The target was a zinc ribbon domain-containing protein from Methylotuvimicrobium, possibly just one domain of it. The site was a largely helical surface where hydrophobic side chains lay among histidines and arginines.

Target sequence: MKRCPCCNARLNDAPLCPRCGADLSRVLSCEQRAKQWLALSLQTLEAGHATIAAHAVKRSLSYRQTLEARIFREFLIRHQYGALYDSLARQDWPSARQTISNLHVLQGDNEALRRFQEFINHLSARSTNHSEPYSRWHLL

Starting nanobody: EVQLVESGGGLVQAGGSLRLSCVASGITVENSALAWYRQPPGNERDWVATILAGVTAYADSVKGRFTVSRDNAKNTLYLQMNSLEPEDTATYYCWDYINKIWGQGTLVTVSS

The predicted pose of the binder on its target:
Amino acid sequence: MKRCPCCNARLNDAPLCPRCGADLSRVLSCEQRAKQWLALSLQTLEAGHATIAAHAVKRSLSYRQTLEARIFREFLIRHQYGALYDSLARQDWPSARQTISNLHVLQGDNEALRRFQEFINHLSARSTNHSEPYSRWHLL
Amino acid sequence: EVQLVESGGGLVQAGGSLRLSCVASGITVENSALAWYRQPPGNERDWVATILAGVTAYADSVKGRFTVSRDNAKNTLYLQMNSLEPEDTATYYCWDYINKIWGQGTLVTVSS
């Protein structure tokens, strides 16, 4: 935190505001924790562990809704939709299901994710039955 | 104060199994981001596995042989190691990502 939320004075890493005397130790602790969880989310995504990255950024946002964490969450959502479409193209149903689970962690329950799940269930059954050719869908 | 205390290491023959424990205090394992690392003799610490919110990830070298679990009532993290190989010989450490705390480690020796 660079500025006191009460009086907008610059902070010098002290838990007490030098101008108004507000005790900011709990707010600074939450902001520090949010940064730590966001750093873990970035690290784990780079290492290829998107499921852990999704949970870590959710935890970061639970401590404080920082701009950086909100921006990264939106990036991670877009990244995961890309991974979902890639998994669908490869018919990698386990990866597609895991990616939907990650998107649920990031966005919460929604109709689009339920439709993707039903689509995967339908396609996985057709790939074992061969009754009709695969068709592409416009999704979202 | 956060503390992590590992136990359960020892000597085991190749193909054998061991379960390591990491008892935590000052944190709750249920709400923490924790990992197992190992340090082979004369080498750097290598990542083994991570757990957050019941979700686990494993290094390729241990996938299918090692399993991370937890007992929230005992505030303990476990590493079940099966099909042990001599290259698994190392000191095993528990790590807290957020508080940046290592345990003291427990030595595992796998003999041929």

All structures and binding changes described here were computed, not measured. Numbering runs sequentially along each chain, without an antibody scheme.

Initially, the nanobody's CDR1 met target Trp37 and Arg59, CDR2 covered the patch around target Ile52 and His55, and CDR3 reached target Arg33, Gln36, Trp37 and Leu40. Framework Trp47 rested on target His49. Each candidate was built from and compared with the best design so far, called the reference.

## Candidate 1: S32A

The S32A variant was predicted to bind less tightly than the starting reference. Ser32 in CDR1 had only grazed target Trp37, and the variant could not be placed reliably, so the contacts did not explain the loss.

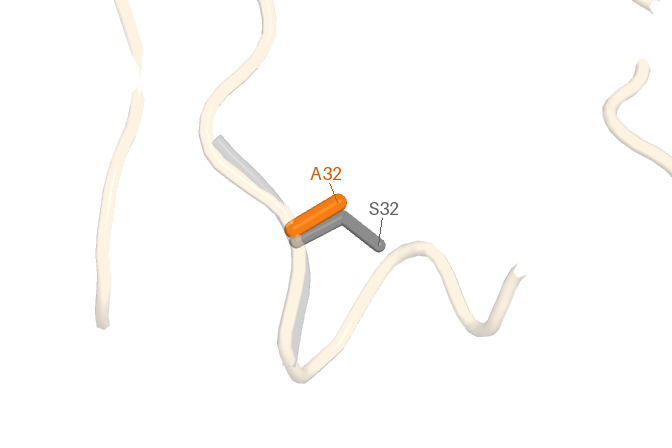
S32A is shown with the old side chain gray and the new one orange; target residues, blue in other close-ups, are too distant to appear. The close-ups each come from a single predicted structure, whose polar contacts are dashed; some don't hold up in repeat predictions, and the text doesn't count them.

## Candidate 2: Y97R, N99D

Together, Y97R and N99D in CDR3 weakened predicted binding. Tyr97 had leaned on target Leu40, and Asn99 had hydrogen-bonded to target Arg33. No dependable pose emerged. Aspartate could in principle pair with that arginine, but putting a charge beside the leucine may have cost more.

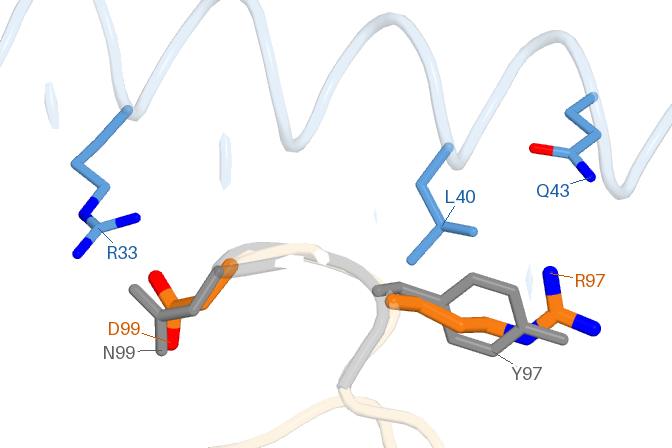
Y97R and N99D are overlaid on the earlier pose near target Arg33, Leu40 and Gln43.

## Candidate 3: T50L, V55M

The CDR2 pair T50L and V55M was likely detrimental to binding, according to the prediction. Thr50 had touched target Ile52, and Val55 target Thr51 and His55. The new arrangement was uncertain, but the longer side chains may have lacked room.

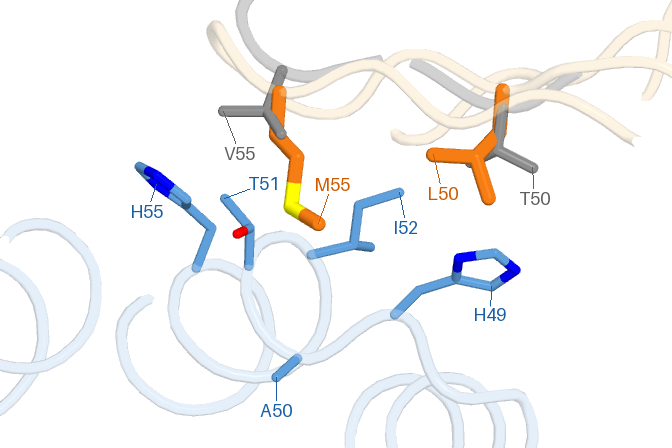
T50L and V55M are overlaid on the earlier pose near target Thr51, Ile52 and His55.

## Candidate 4: N31M, Y97G, I98S, N99F

Set against the reference, the variant with N31M, Y97G, I98S and N99F showed inferior computed binding and no trustworthy pose. Asn31 had made a backbone hydrogen bond to target Arg59, while Ile98 had lain against target Arg33, Gln36 and Trp37. Shrinking binder positions 97 and 98 plausibly stripped away packing, and Phe99 could not reproduce asparagine's side-chain hydrogen bond.

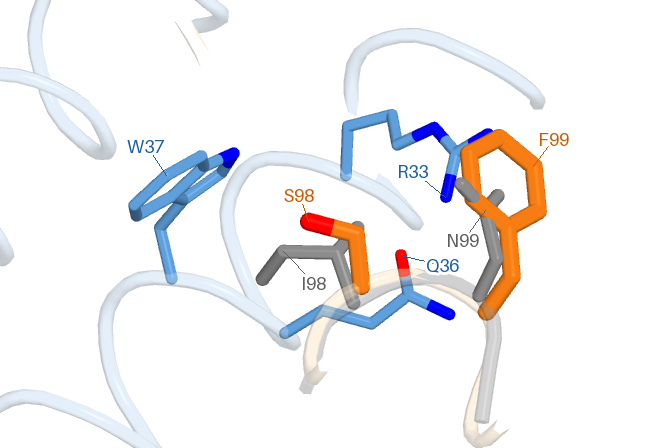
I98S and N99F are overlaid on the earlier pose near target Arg33, Gln36 and Trp37.

## Candidate 5: A33S, Y97F

After A33S and Y97F, predicted affinity stood below that of the reference. One substitution added a hydroxyl where CDR1 met target Trp37, and the other removed one from the ring contacting target Leu40. Without a reliable model of the complex, neither could be singled out.

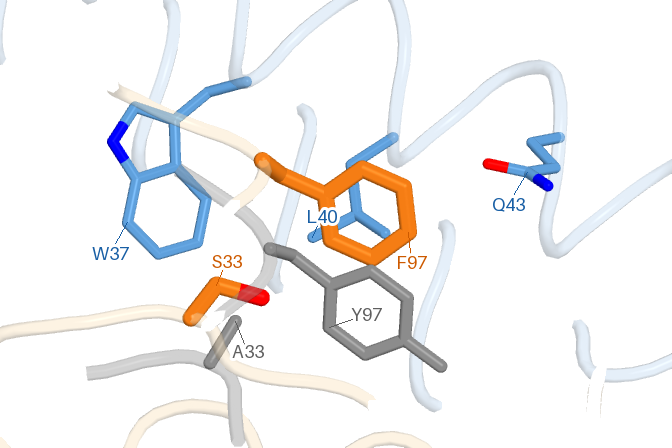
A33S and Y97F appear with target Trp37, Leu40 and Gln43.

## Candidate 6: L52F, A57E

With L52F and A57E in CDR2, the complex was predicted to be far tighter. Leu52 had contacted target Trp37, Ile52, His55 and Ala56; phenylalanine exchanged the isoleucine contact for one with target Arg59. Glu57 kept alanine's contact with target His49 and also reached target Ile52. Elsewhere, binder Ile98 gained target Leu40, and binder Val55 lost target His55.

Either the broader ring or glutamate's reach and charge could have suited this histidine- and arginine-bearing surface. Both substitutions entered the new reference.

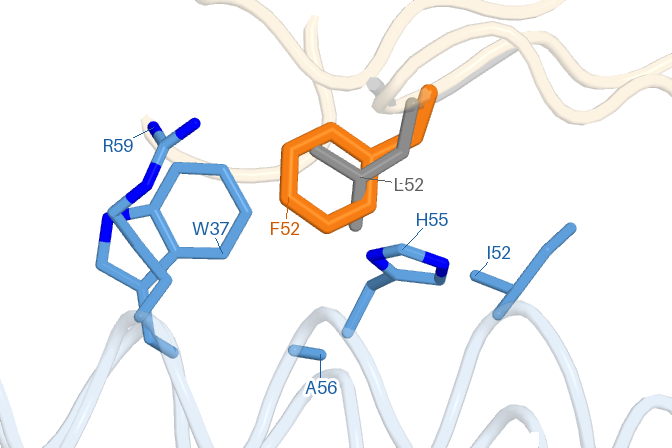
L52F appears with target Trp37, Ile52, His55, Ala56 and Arg59.

## Candidate 7: E57Q, I98W

Combining E57Q and I98W greatly weakened modelled binding and left the pose unresolved. Glutamine removed the charge beside target His49. Tryptophan may have been too bulky for the space Ile98 occupied among target Arg33, Gln36, Trp37 and Leu40.

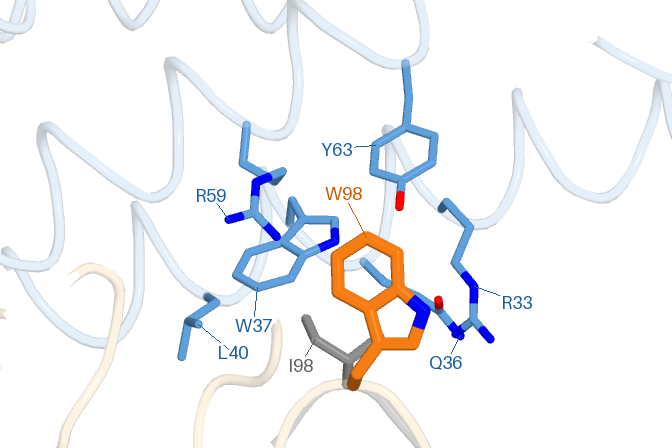
I98W is overlaid on the earlier pose near target Arg33, Gln36, Trp37 and Leu40.

## Candidate 8: N31I, A53L

N31I with A53L was predicted to be highly detrimental. Asn31 had bonded to target Arg59 through its backbone, and Ala53 had sat against target His55. The new contacts were uncertain, though larger hydrophobic groups may have suited these polar neighbours poorly.

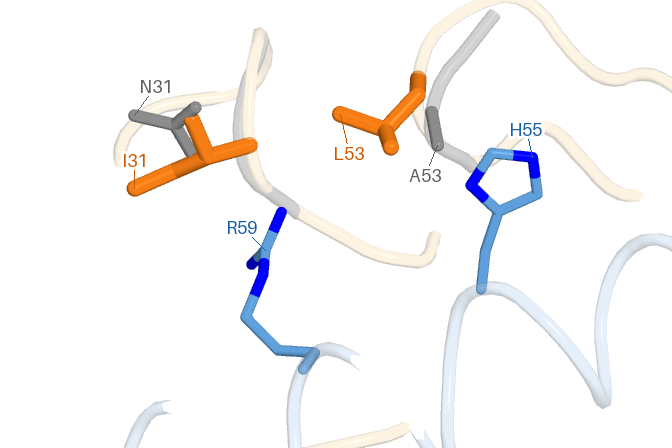
N31I and A53L are overlaid on the earlier pose near target His55 and Arg59.

## Candidate 9: N31W, T50M, A53L, E57T

Compared with the reference, the N31W, T50M, A53L and E57T variant had far inferior predicted binding. The replaced residues had contacted target Arg59, Ile52, His55 and His49. Three side chains grew and an acid disappeared, so crowding and lost charge were both plausible, with no credible pose to distinguish them.

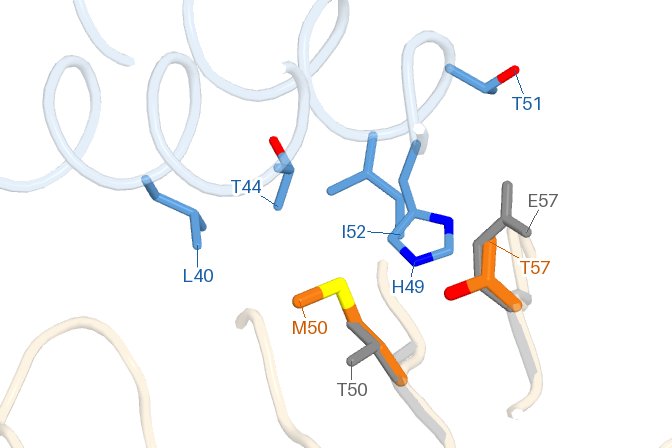
T50M and E57T are overlaid on the earlier pose near target His49, Thr51 and Ile52.

## Candidate 10: A33L

Computed affinity after A33L fell far below that of the reference. The methyl group of Ala33 had rested directly on target Trp37. The leucine variant could not be positioned with confidence, suggesting that the indole ring left little spare room.

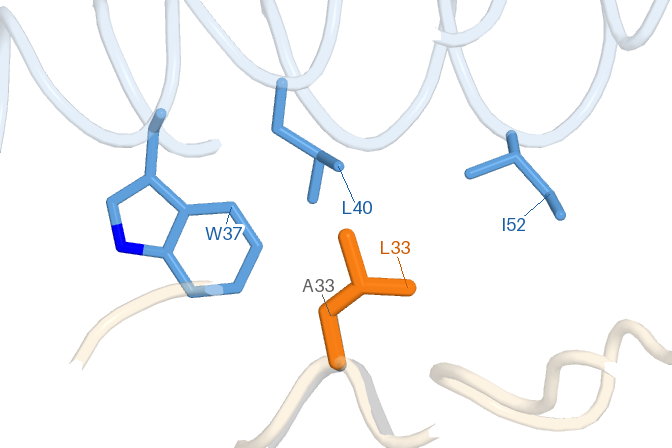
A33L is overlaid on the earlier pose near target Trp37, Leu40 and Ile52.

## Candidate 11: V55A

The V55A variant was predicted to bind more tightly and became the reference. In the preceding design, binder Val55 had touched target Thr51 and Ile52. Alanine kept only the threonine contact, while binder Phe52 gained target Ile52. Trimming this side chain may have let CDR2 settle more comfortably.

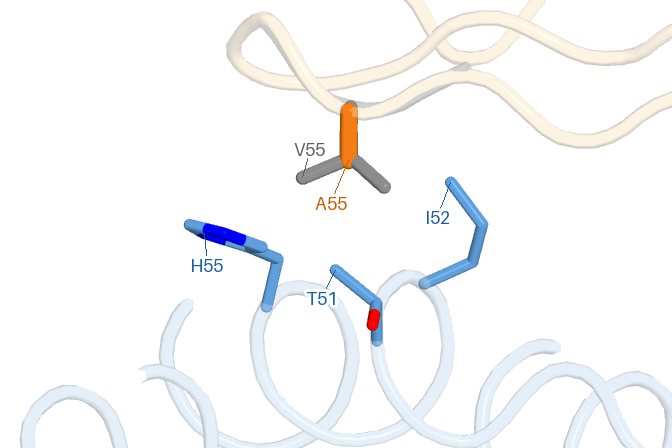
V55A appears with target Thr51, Ile52 and His55, the old binder overlaid on the new pose.

## Candidate 12: N31D, F52L

N31D plus F52L left predicted binding about unchanged and was not kept. In the current reference, Asn31 also hydrogen-bonded to the backbone of target Pro18 and touched target Cys20. Asp31 retained only the backbone bond to target Arg59. Leu52 lost phenylalanine's contact with that arginine but held the others, suggesting that an aromatic ring was unnecessary.

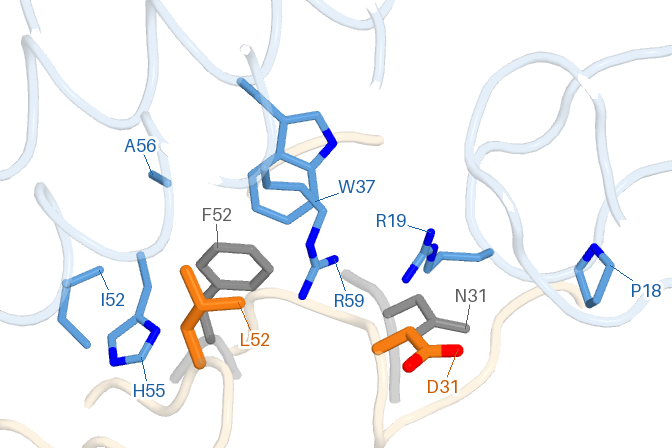
N31D and F52L appear with target Pro18, Trp37, Ile52, His55 and Arg59.

## Candidate 13: T28S, I98T

T28S with I98T was expected to be very detrimental to binding. Thr28 had contacted target Leu16, and Ile98 target Gln36, Trp37 and Leu40. Neither replacement held a consistent contact, and the nanobody shifted. Lost hydrophobic packing was a likely cause, although the two effects were not separated.

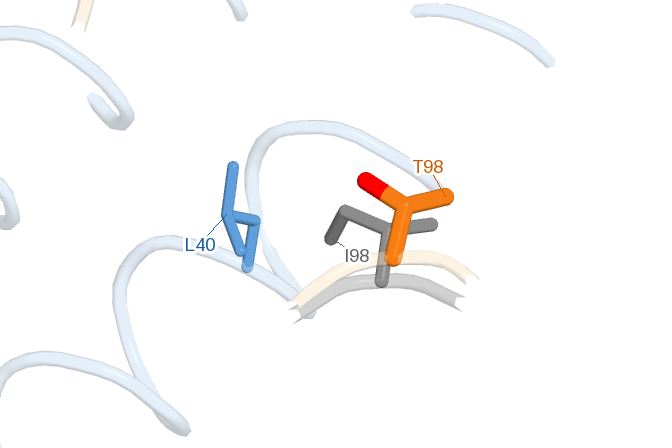
I98T appears with target Leu40, the old binder overlaid on the new pose.

## Candidate 14: N31R

Against the reference, N31R gave inferior modelled binding. Arg31 preserved the backbone bond to target Arg59, lost the contacts with target Pro18 and Cys20, and brought its positive charge close to that target arginine. Repulsion was a reasonable explanation.

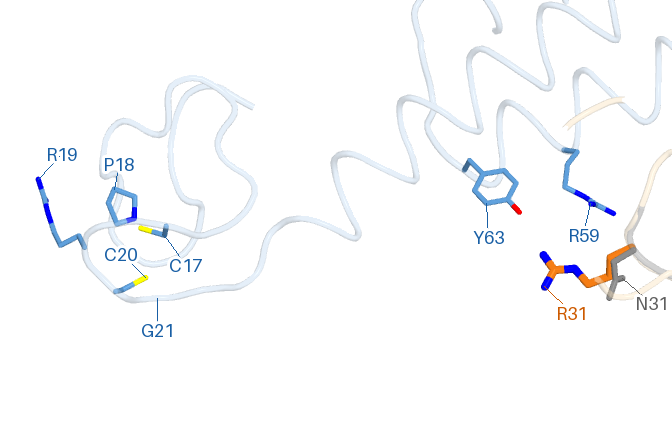
N31R appears with target Pro18, Arg19, Cys20 and Arg59.

## Candidate 15: N31G

Predicted affinity after N31G stood roughly level with that of the reference, which was retained. Glycine also lost target Pro18 and Cys20 while keeping the backbone bond to target Arg59. The lost contacts therefore seemed dispensable, pointing to charge or bulk as the trouble with binder Arg31.

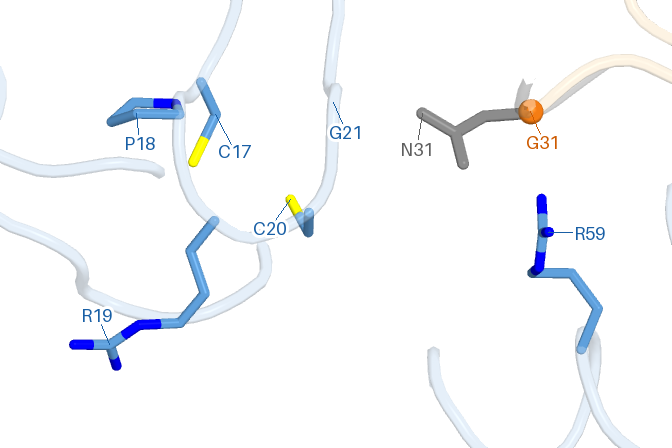
N31G appears with target Pro18, Cys20 and Arg59.

## Candidate 16: N31D, F52L, A53D, G54S

The complex carrying N31D, F52L, A53D and G54S was predicted to be tighter, and all four substitutions were carried forward. Asp31 and Leu52 made the same contacts as in candidate 12. Asp53 kept alanine's packing against target His55, adding a hydrogen bond to it and a salt bridge to target Arg59. Ser54 brushed the same histidine, where glycine had made no stable contact, and binder Ala55 now reached it too.

Since N31D with F52L had been neutral, the gain probably came from the other pair, most plausibly through the polar bonds of Asp53.

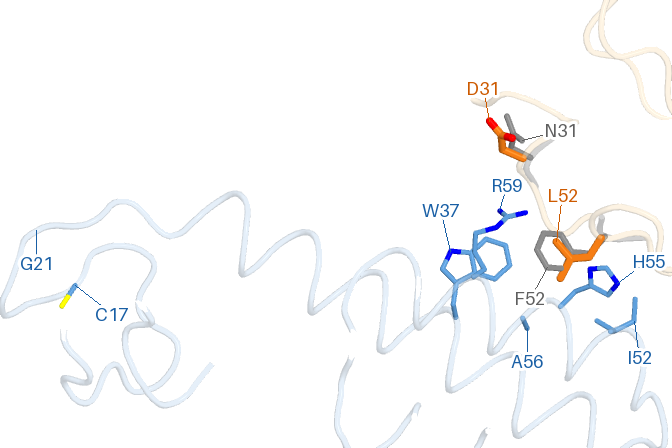
N31D and F52L appear with target Trp37, Ile52, His55, Ala56 and Arg59.

## Candidate 17: T50P, L52V, T56V, N99T

Together, T50P, L52V, T56V and N99T sharply weakened predicted binding. Pro50 kept target Ile52 and added target His49, but the shorter Val52 lost target Ala56. Val56 gave up a faint contact with target Ile52, and Thr99 lost the hydrogen bond to target Arg33.

Binder Asp31 traded its backbone bond to target Arg59 for a salt bridge, and Glu57 gained a hydrogen bond to target His49 and contact with target Thr51. Meanwhile, binder Asp53 and Ala55 lost packing against target His55 and Thr51, respectively. The losses, perhaps with backbone strain from proline, apparently outweighed the gains.

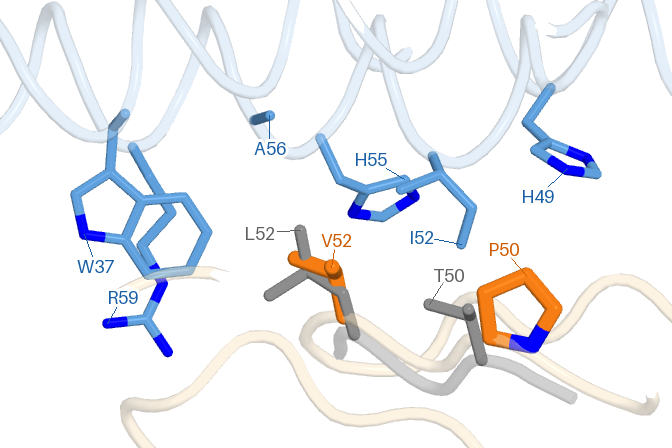
T50P and L52V appear with target Trp37, His49, Ile52, His55 and Ala56.

## What the predictions favored

The best design was candidate 16, which carried N31D, A53D, G54S, V55A and A57E and was predicted to bind far better than the start.

Final sequence: EVQLVESGGGLVQAGGSLRLSCVASGITVEDSALAWYRQPPGNERDWVATILDSATEYADSVKGRFTVSRDNAKNTLYLQMNSLEPEDTATYYCWDYINKIWGQGTLVTVSS

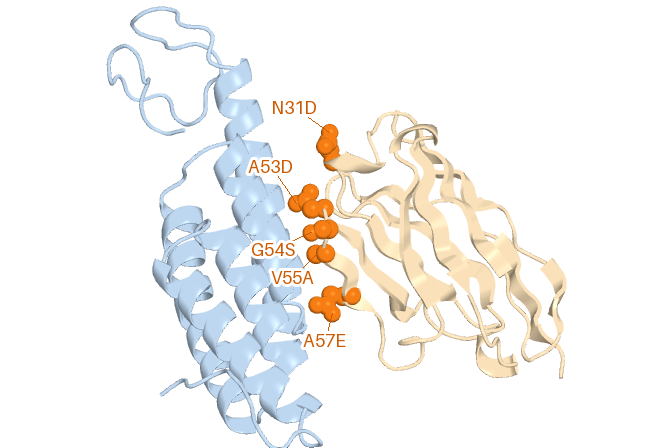
The final complex shows the target in pale blue, the binder in pale orange and side chains changed from the start as orange spheres.

The predictions favored a closely fitted hydrophobic centre: small Ala33 against target Trp37, leucine or phenylalanine at binder position 52, and Ile98 beside target Gln36 and Trp37. Alanine was preferred to valine at binder position 55. Binder Trp47, Thr50, Tyr97 and Asn99 supplied further contacts, though none was tested alone.

Around that centre, the favored designs placed Asp53 by target His55 and Arg59, and Glu57 by target His49, although each acid arrived with other substitutions. Binder position 31 appeared to work through its backbone and accepted asparagine, aspartate or glycine. The predictions argued against arginine there and bulk at binder position 33 and, less directly, against making Ile98 much larger or more polar.